# A minibinder for TusB, substitution by substitution

The target is the sulfurtransferase complex subunit TusB from Candidatus Manganitrophaceae bacterium.

Target sequence: MNKKKTLHILKNKKDQTPLDFIKQIEGAQKIAIILIQNAVLMDLSVLKTQPLVLAEDPCVNIKTSHQKISYEEMLAMIFEYDAVVSW

Starting binder: SKEEKARKAAALIALKLIKLLSNDFSEAPHGYPEILLIKKGEVEPIFVRVSKEMAEEIKREMEEFKKDFDIDLEYDEKNGILRIIVRAKEN

Modelled complex:
């Protein structure tokens, strides 16, 4: 049984649109979220999906409880996922 | 496989574009993703929302990949969307 997996990459903490979109679909699809750049500061508590944070991003030194990934892991996810959306 | 290599190149290109494009949003995409990569069969288009000037820069950066892959680039100037398709070379 193949479930489609969608990867969302968020880059701008001021952009609410991806959160609104993901909230509507996270019950129906397998969703992964990677936060990069200043989006690592975003509050995603409205979502059920827990995000990943790019460890090499300079903003990462700010306290975060989210799981960290490397650039290599991010590239592997872009390769593996059925759809990749970068906001 | 040749197809797997092309898919890996598309993922690398997508990552490169994600890092290249500013998230400042001063040119404000508004409810649209910047980059969309959809895996469907042998074709994995990358759609990038960019200015004409940036699309030209991206076209120049894609030259390094043309040695190993067939790269189709098409810019829709009216909508500001660059479509990139990465294929394995046929022969």
């Amino acid at each position: 049984m193949n479930k489609k997996k969608t990867l969302h990459i968020l880059k701008n903490k001021k952009d609410q649109t991806p959160l609104d979109f993901i909230k509507q679909i996270e019950g129906a699809q397998k969703i992964a979220i990677i936060l990069i750049q200043n989006a690592v500061l975003m509050d995603l508590s409205v979502l059920k999906t827990q995000p990943l944070v790019l460890a090499e991003d300079p903003c990462v030194n700010i306290k975060t409880s989210h799981q960290k990934i490397s650039y290599e892991e991010m590239l592997a996810m872009i390769f593996e996922y059925d759809a990749v959306v970068s906001w | 496989s040749k197809e797997e290599k092309a898919r890996k190149a598309a993922a690398l290109i997508a990552l490169k574009l994600i890092k290249l494009l500013s998230n400042d949003f001063s040119e404000a995409p508004h409810g649209y993703p910047e980059i969309l990569l959809i895996k469907k069969g042998e074709v994995e288009p990358i759609f990038v929302r960019v200015s004409k000037e940036m699309a030209e820069e991206i076209k120049r950066e894609m030259e390094e990949f043309k040695k190993d892959f067939d790269i189709d680039l098409e810019y829709d100037e009216k909508n500001g969307i660059l479509r990139i398709i990465v294929r394995a070379k046929e022969n």

Every structure and outcome here is a computed prediction, untested by experiment.

## The first strand and nearby loops

Does K39I improve predicted binding, or is it a liability? It is a liability. The binder's loop residue K39 hydrogen-bonds to the backbone of the target's F79 and Y81 and rests against F79 and D82. Isoleucine's side chain cannot donate hydrogen bonds, which may be why the mutant finds no reliable placement. The starting design remains the running best.

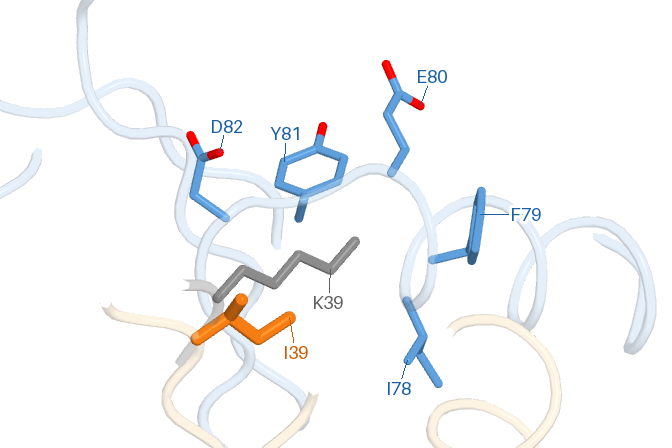
K39I near the target's I78 to D82, with the old side chain gray, the new one orange and target residues blue. These views use one predicted model apiece and draw its polar contacts as dashes; the text counts only contacts that most of the models share.

What happens to predicted binding with E34Q? It improves greatly, and this mutant becomes the running best. On the binder's first strand, E34 forms a salt bridge with the target's K11. Glutamine replaces that with a hydrogen bond and keeps the backbone pairing with the target's S86. The binder's I18 and F25 gain contacts with the target's M74 and K11, respectively, while its K39 stops packing against F79. A neutral partner for K11 may let the surrounding interface settle better.

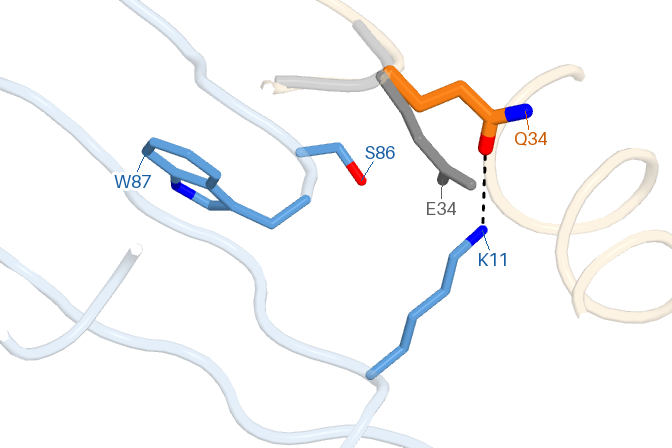
E34Q with the target's K11, S86 and W87.

Do I38V and K39A together make a better binder? No, a far worse one in the model, so both are dropped. Strand position 38 only grazes the target's D82 with either side chain. A39 keeps its backbone pairing with D82 but loses lysine's hydrogen bonds to the backbone of the target's I78, F79 and Y81. That loss is a plausible cause, though the substitutions are not tested separately.

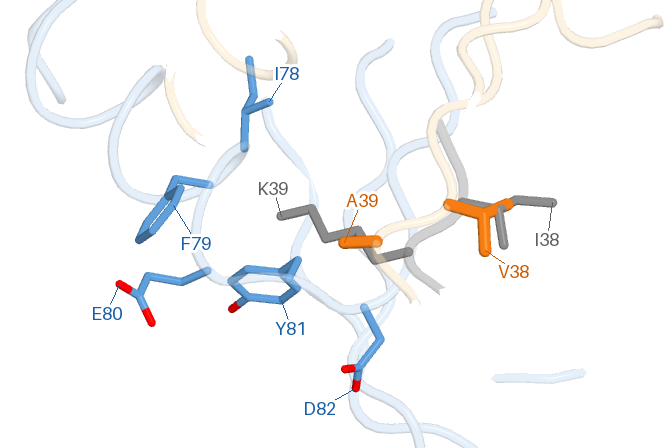
K39A and I38V beside the target's I78 to D82.

Only mutants predicted to improve binding make the cut, so does S26V qualify? It does not; binding is expected to fall. Neither serine nor valine at this loop position touches the target steadily, although the neighboring F25 loses contact with the target's K11. Branched valine may change the loop's shape, but the contacts do not settle the cause.

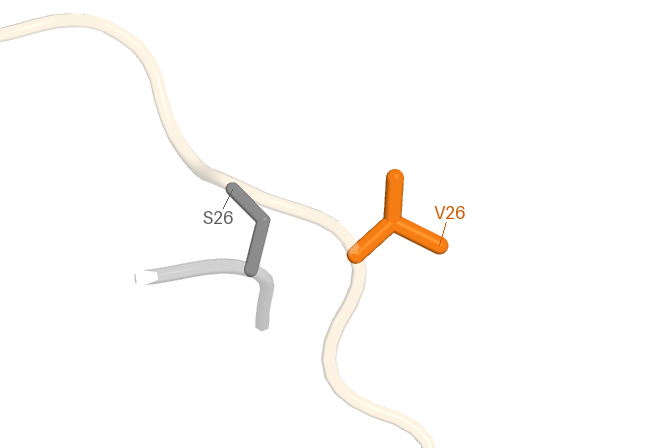
S26V, with the old binder overlaid on the new pose and no target residue near enough to draw.

## Along the first helix and strand

True or false: the K8L mutant is predicted to bind less tightly than the running best. False; the two are roughly equal, and K8 stays. Both side chains lie against the target's F79 from the binder's first helix, suggesting that lysine's hydrocarbon stem serves as well as leucine. The binder's S22 gains a hydrogen bond to the target's Q37, while F25 again leaves the target's K11, so that loss alone need not be costly.

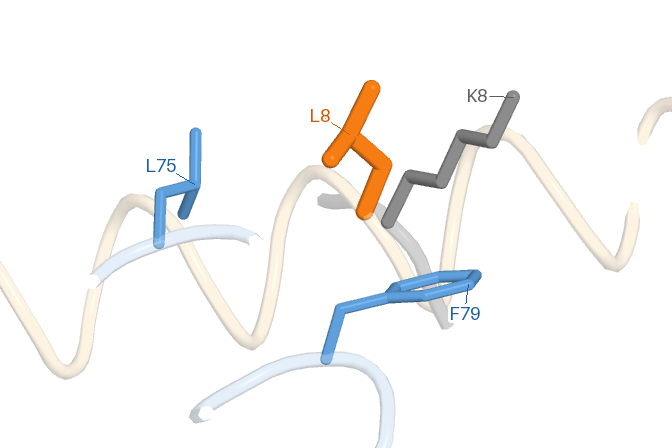
K8L with the target's L75 and F79.

Is the pair E27D and P33S a help or a liability? It is predicted to be a severe liability and is discarded. Of these binder loop residues, E27 has no lasting target contact, whereas P33 sits against the target's V85 and W87. The mutant cannot be placed with confidence. Serine gives up proline's rigidity and nonpolar ring, which could matter just before the pairing strand, but E27D may contribute too.

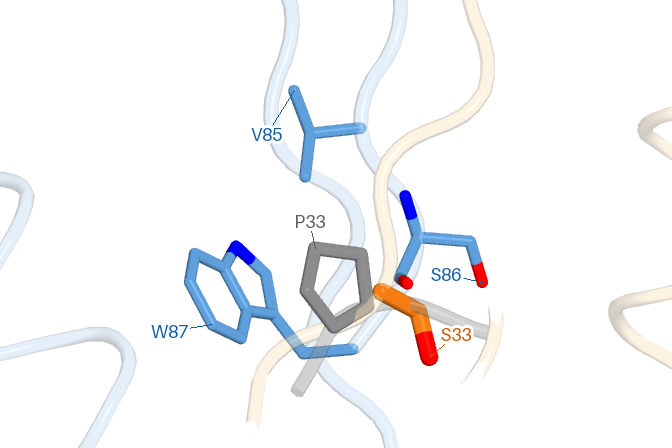
P33S near the target's V85, S86 and W87.

How does modelled binding respond to L36Y? It weakens, so L36 stays. On the binder's first strand, leucine only brushes the target's V84 and V85. Tyrosine presses against V85, and the binder's S22 gains a hydrogen bond to the target's Q37. However, the binder's I18 and I35 lose their packing against the target's M74 and S86, respectively. The larger side chain may nudge its neighbors out of position.

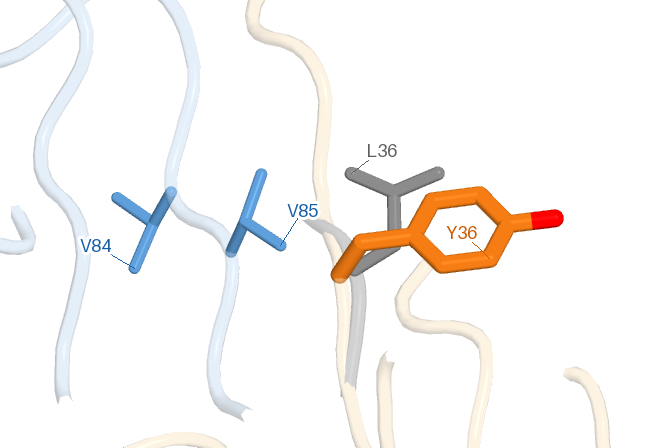
L36Y beside the target's V84 and V85.

Does R7L make this a better binder? No, it is predicted to be worse and is not kept. Arginine and leucine at this helix position both touch the target's F79, but the binder's I18 loses the target's M74. Arginine's reach or polar tip may matter, though the local contacts offer no clear explanation.

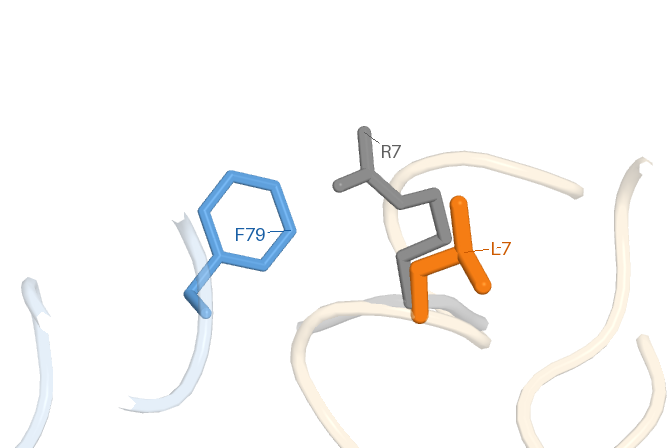
R7L next to the target's F79.

If the bar is better predicted binding, do L21Y and L36M together clear it? They do not; binding goes down in the model. In the binder's helix, L21 scarcely reaches the target's K11, while Y21 hydrogen-bonds to it through its own backbone. M36 gains packing against the target's V85. Yet the binder's I18, F25 and I35 lose packing against the target's M74, K11 and S86, respectively. The losses at I18 and I35 echo L36Y and hint at position 36, though L21Y cannot be excluded.

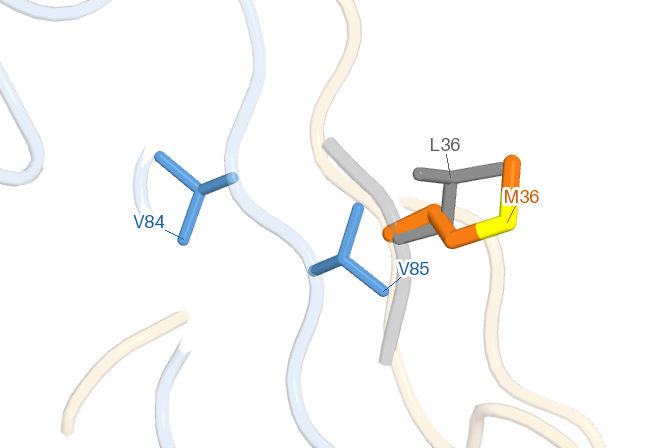
L36M with the target's V84 and V85.

## The loops and the helix face

True or false: with S22A and I85T, predicted binding is weaker than that of the running best. False; it is expected to be tighter, and both substitutions join the running best. In the loop after the binder's helix, A22 still touches the target's Q37 but lacks the hydrogen bond that S22's backbone makes to it. The backbone of the binder's D24 now bonds to the target's K11. Position 85, on the binder's fourth strand, has no steady target contact before or after. The loop may sit more favorably, but neither substitution can be credited alone.

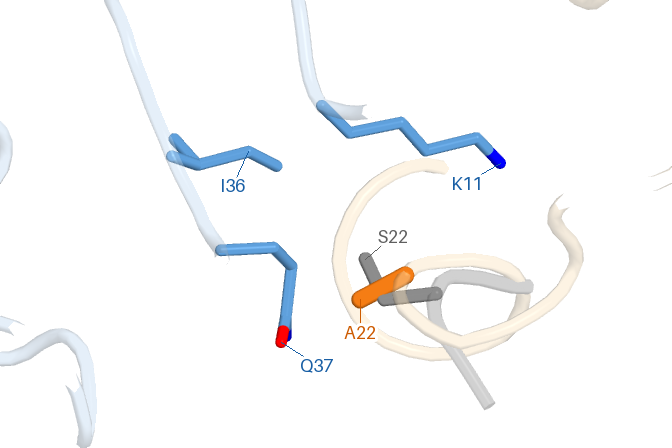
S22A near the target's K11, I36 and Q37.

Does E27T help predicted binding or hinder it? Neither; it is neutral, and E27 stays. Glutamate in this binder loop makes no steady target contact, and threonine merely grazes the target's W87. The position seems too peripheral for this change to matter.

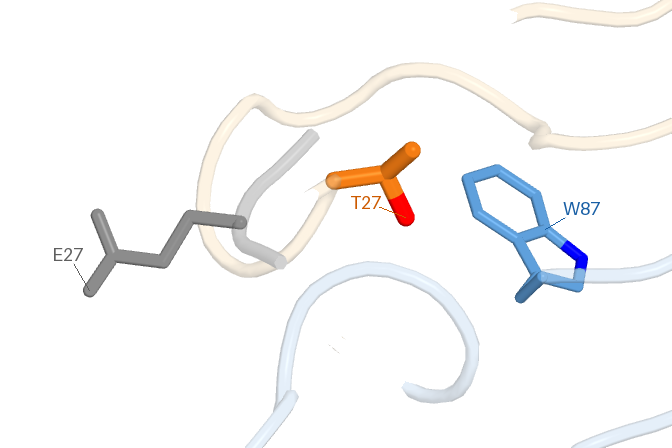
E27T near the target's W87.

What becomes of predicted binding with A11V and K19R? It gets much weaker, and neither is kept. In the binder's helix, A11 nestles against the target's I78 and F79, and K19 lies against the target's Y71. The mutant has no dependable pose. Valine is bulkier than alanine and less suited to helices, so crowding is plausible, but its effect cannot be separated from arginine's.

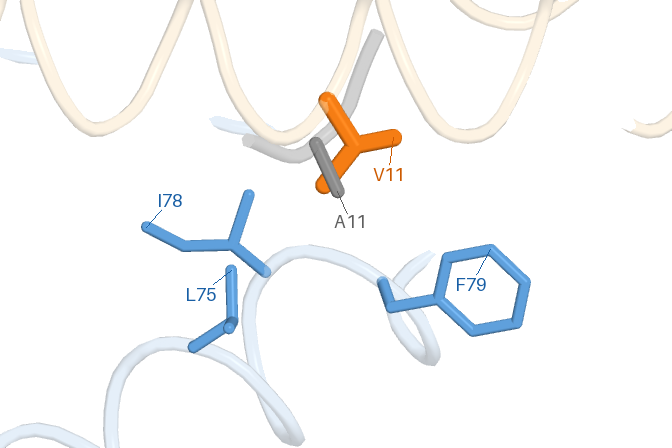
A11V facing the target's L75, I78 and F79.

Does K39N make a better binder? Yes, the model says it does, and it becomes the running best. Like lysine, asparagine hydrogen-bonds to the backbone of the target's I78 and Y81 and stays against D82, though it gives up the bond to F79 and the packing on Y81. A shorter, less flexible donor may satisfy these backbone carbonyls at lower cost, something the side chains of isoleucine and alanine cannot do at all.

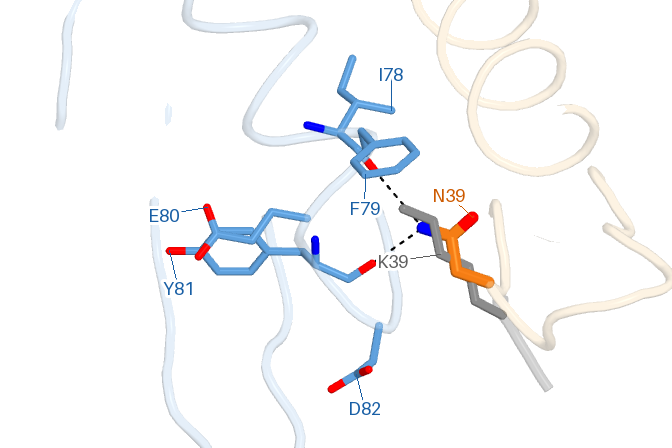
K39N beside the target's I78 to D82.

## Nonpolar contacts of the loop and helix

Does F25N qualify as a mutant with improved predicted binding? No; binding is expected to drop, so F25 stays. This binder loop residue spreads its ring against the target's K11, N12 and Q37. Asparagine keeps no steady contact, and the binder's D24 loses its backbone bond to K11. Even this polar patch seems to favor a broad nonpolar side chain that holds the loop in place.

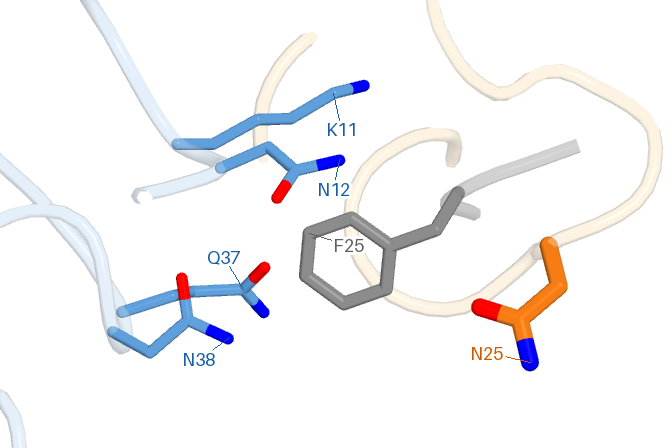
F25N with the target's K11, N12, Q37 and N38.

True or false: the mutant with L15F and N39V is predicted to bind less tightly than the running best. True, and it is set aside. In the binder's helix, F15 touches the same target residues as leucine: Y71, M74, L75 and I78. V39 stays paired with the target's D82 but loses the hydrogen bonds to I78 and Y81. The binder's E4 and I18 also lose the target's F79 and M74, respectively. The decline fits a need for a donor at position 39, though phenylalanine's bulk may share the blame.

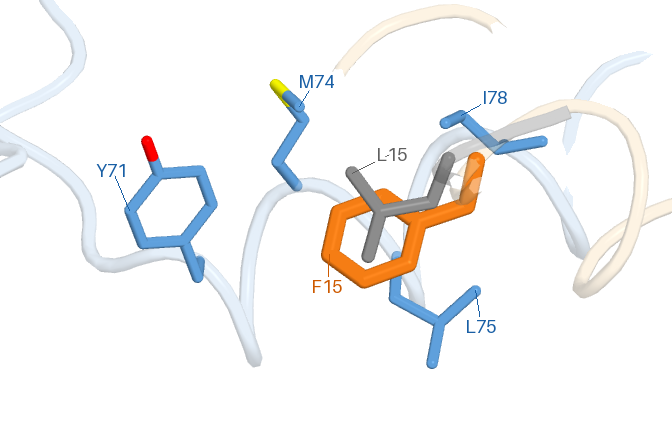
L15F against the target's Y71, M74, L75 and I78.

Is L12M a gain or a liability for predicted binding? Neither; little changes, and L12 stays. Both side chains reach from the binder's helix to the target's L75, and their similar size and nonpolar character probably make them interchangeable.

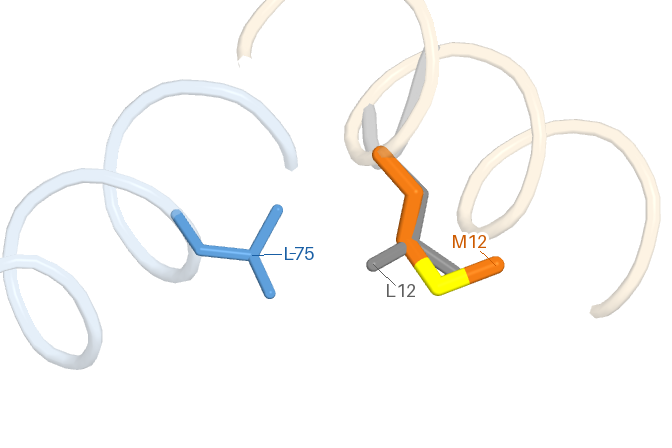
L12M next to the target's L75.

## What TusB wants from a binder

The best design overall carries S22A, E34Q, K39N and I85T, and is predicted to bind far better than the starting design, with a confidently modelled interface.

Final binder: SKEEKARKAAALIALKLIKLLANDFSEAPHGYPQILLINKGEVEPIFVRVSKEMAEEIKREMEEFKKDFDIDLEYDEKNGILRITVRAKEN

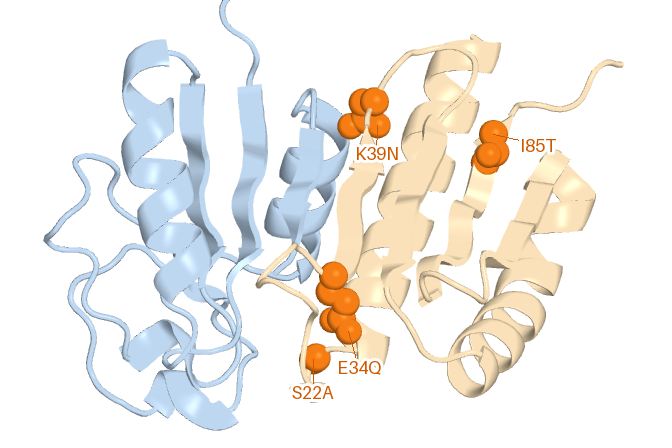
The final complex, with the target pale blue, the binder pale orange and side chains that differ from the start as orange spheres.

The predictions favor a binder strand whose backbone, at positions 34, 35 and 37, pairs with the target's S86 and V84. At one end, neutral Q34 suits the target's K11 better than glutamate does. At the other, position 39 pairs with the target's D82 and favors a side-chain donor for the backbone of I78 and Y81, with asparagine the best tried.

They also favor a largely nonpolar helix face, with the binder's A11, L12, L15, I18 and the stem of K19 covering the target's I9, Y71, M74, L75, I78 and F79. The binder's R7 is worth keeping, and in the final model it bonds to the backbone of the target's F79, E80 and Y81. In the binder's loops, aromatic F25 covers the target's K11, N12 and Q37, and P33 rests on V85 and W87. Binder positions 8, 12 and 27 tolerate the single substitutions tried.

The predictions discourage a nonpolar residue at binder position 39, leucine at 7, asparagine at 25, valine at 26 and tyrosine at 36. Extra bulk at 11, 15 or 21 and loss of P33 also call for caution, though that evidence comes only from paired substitutions.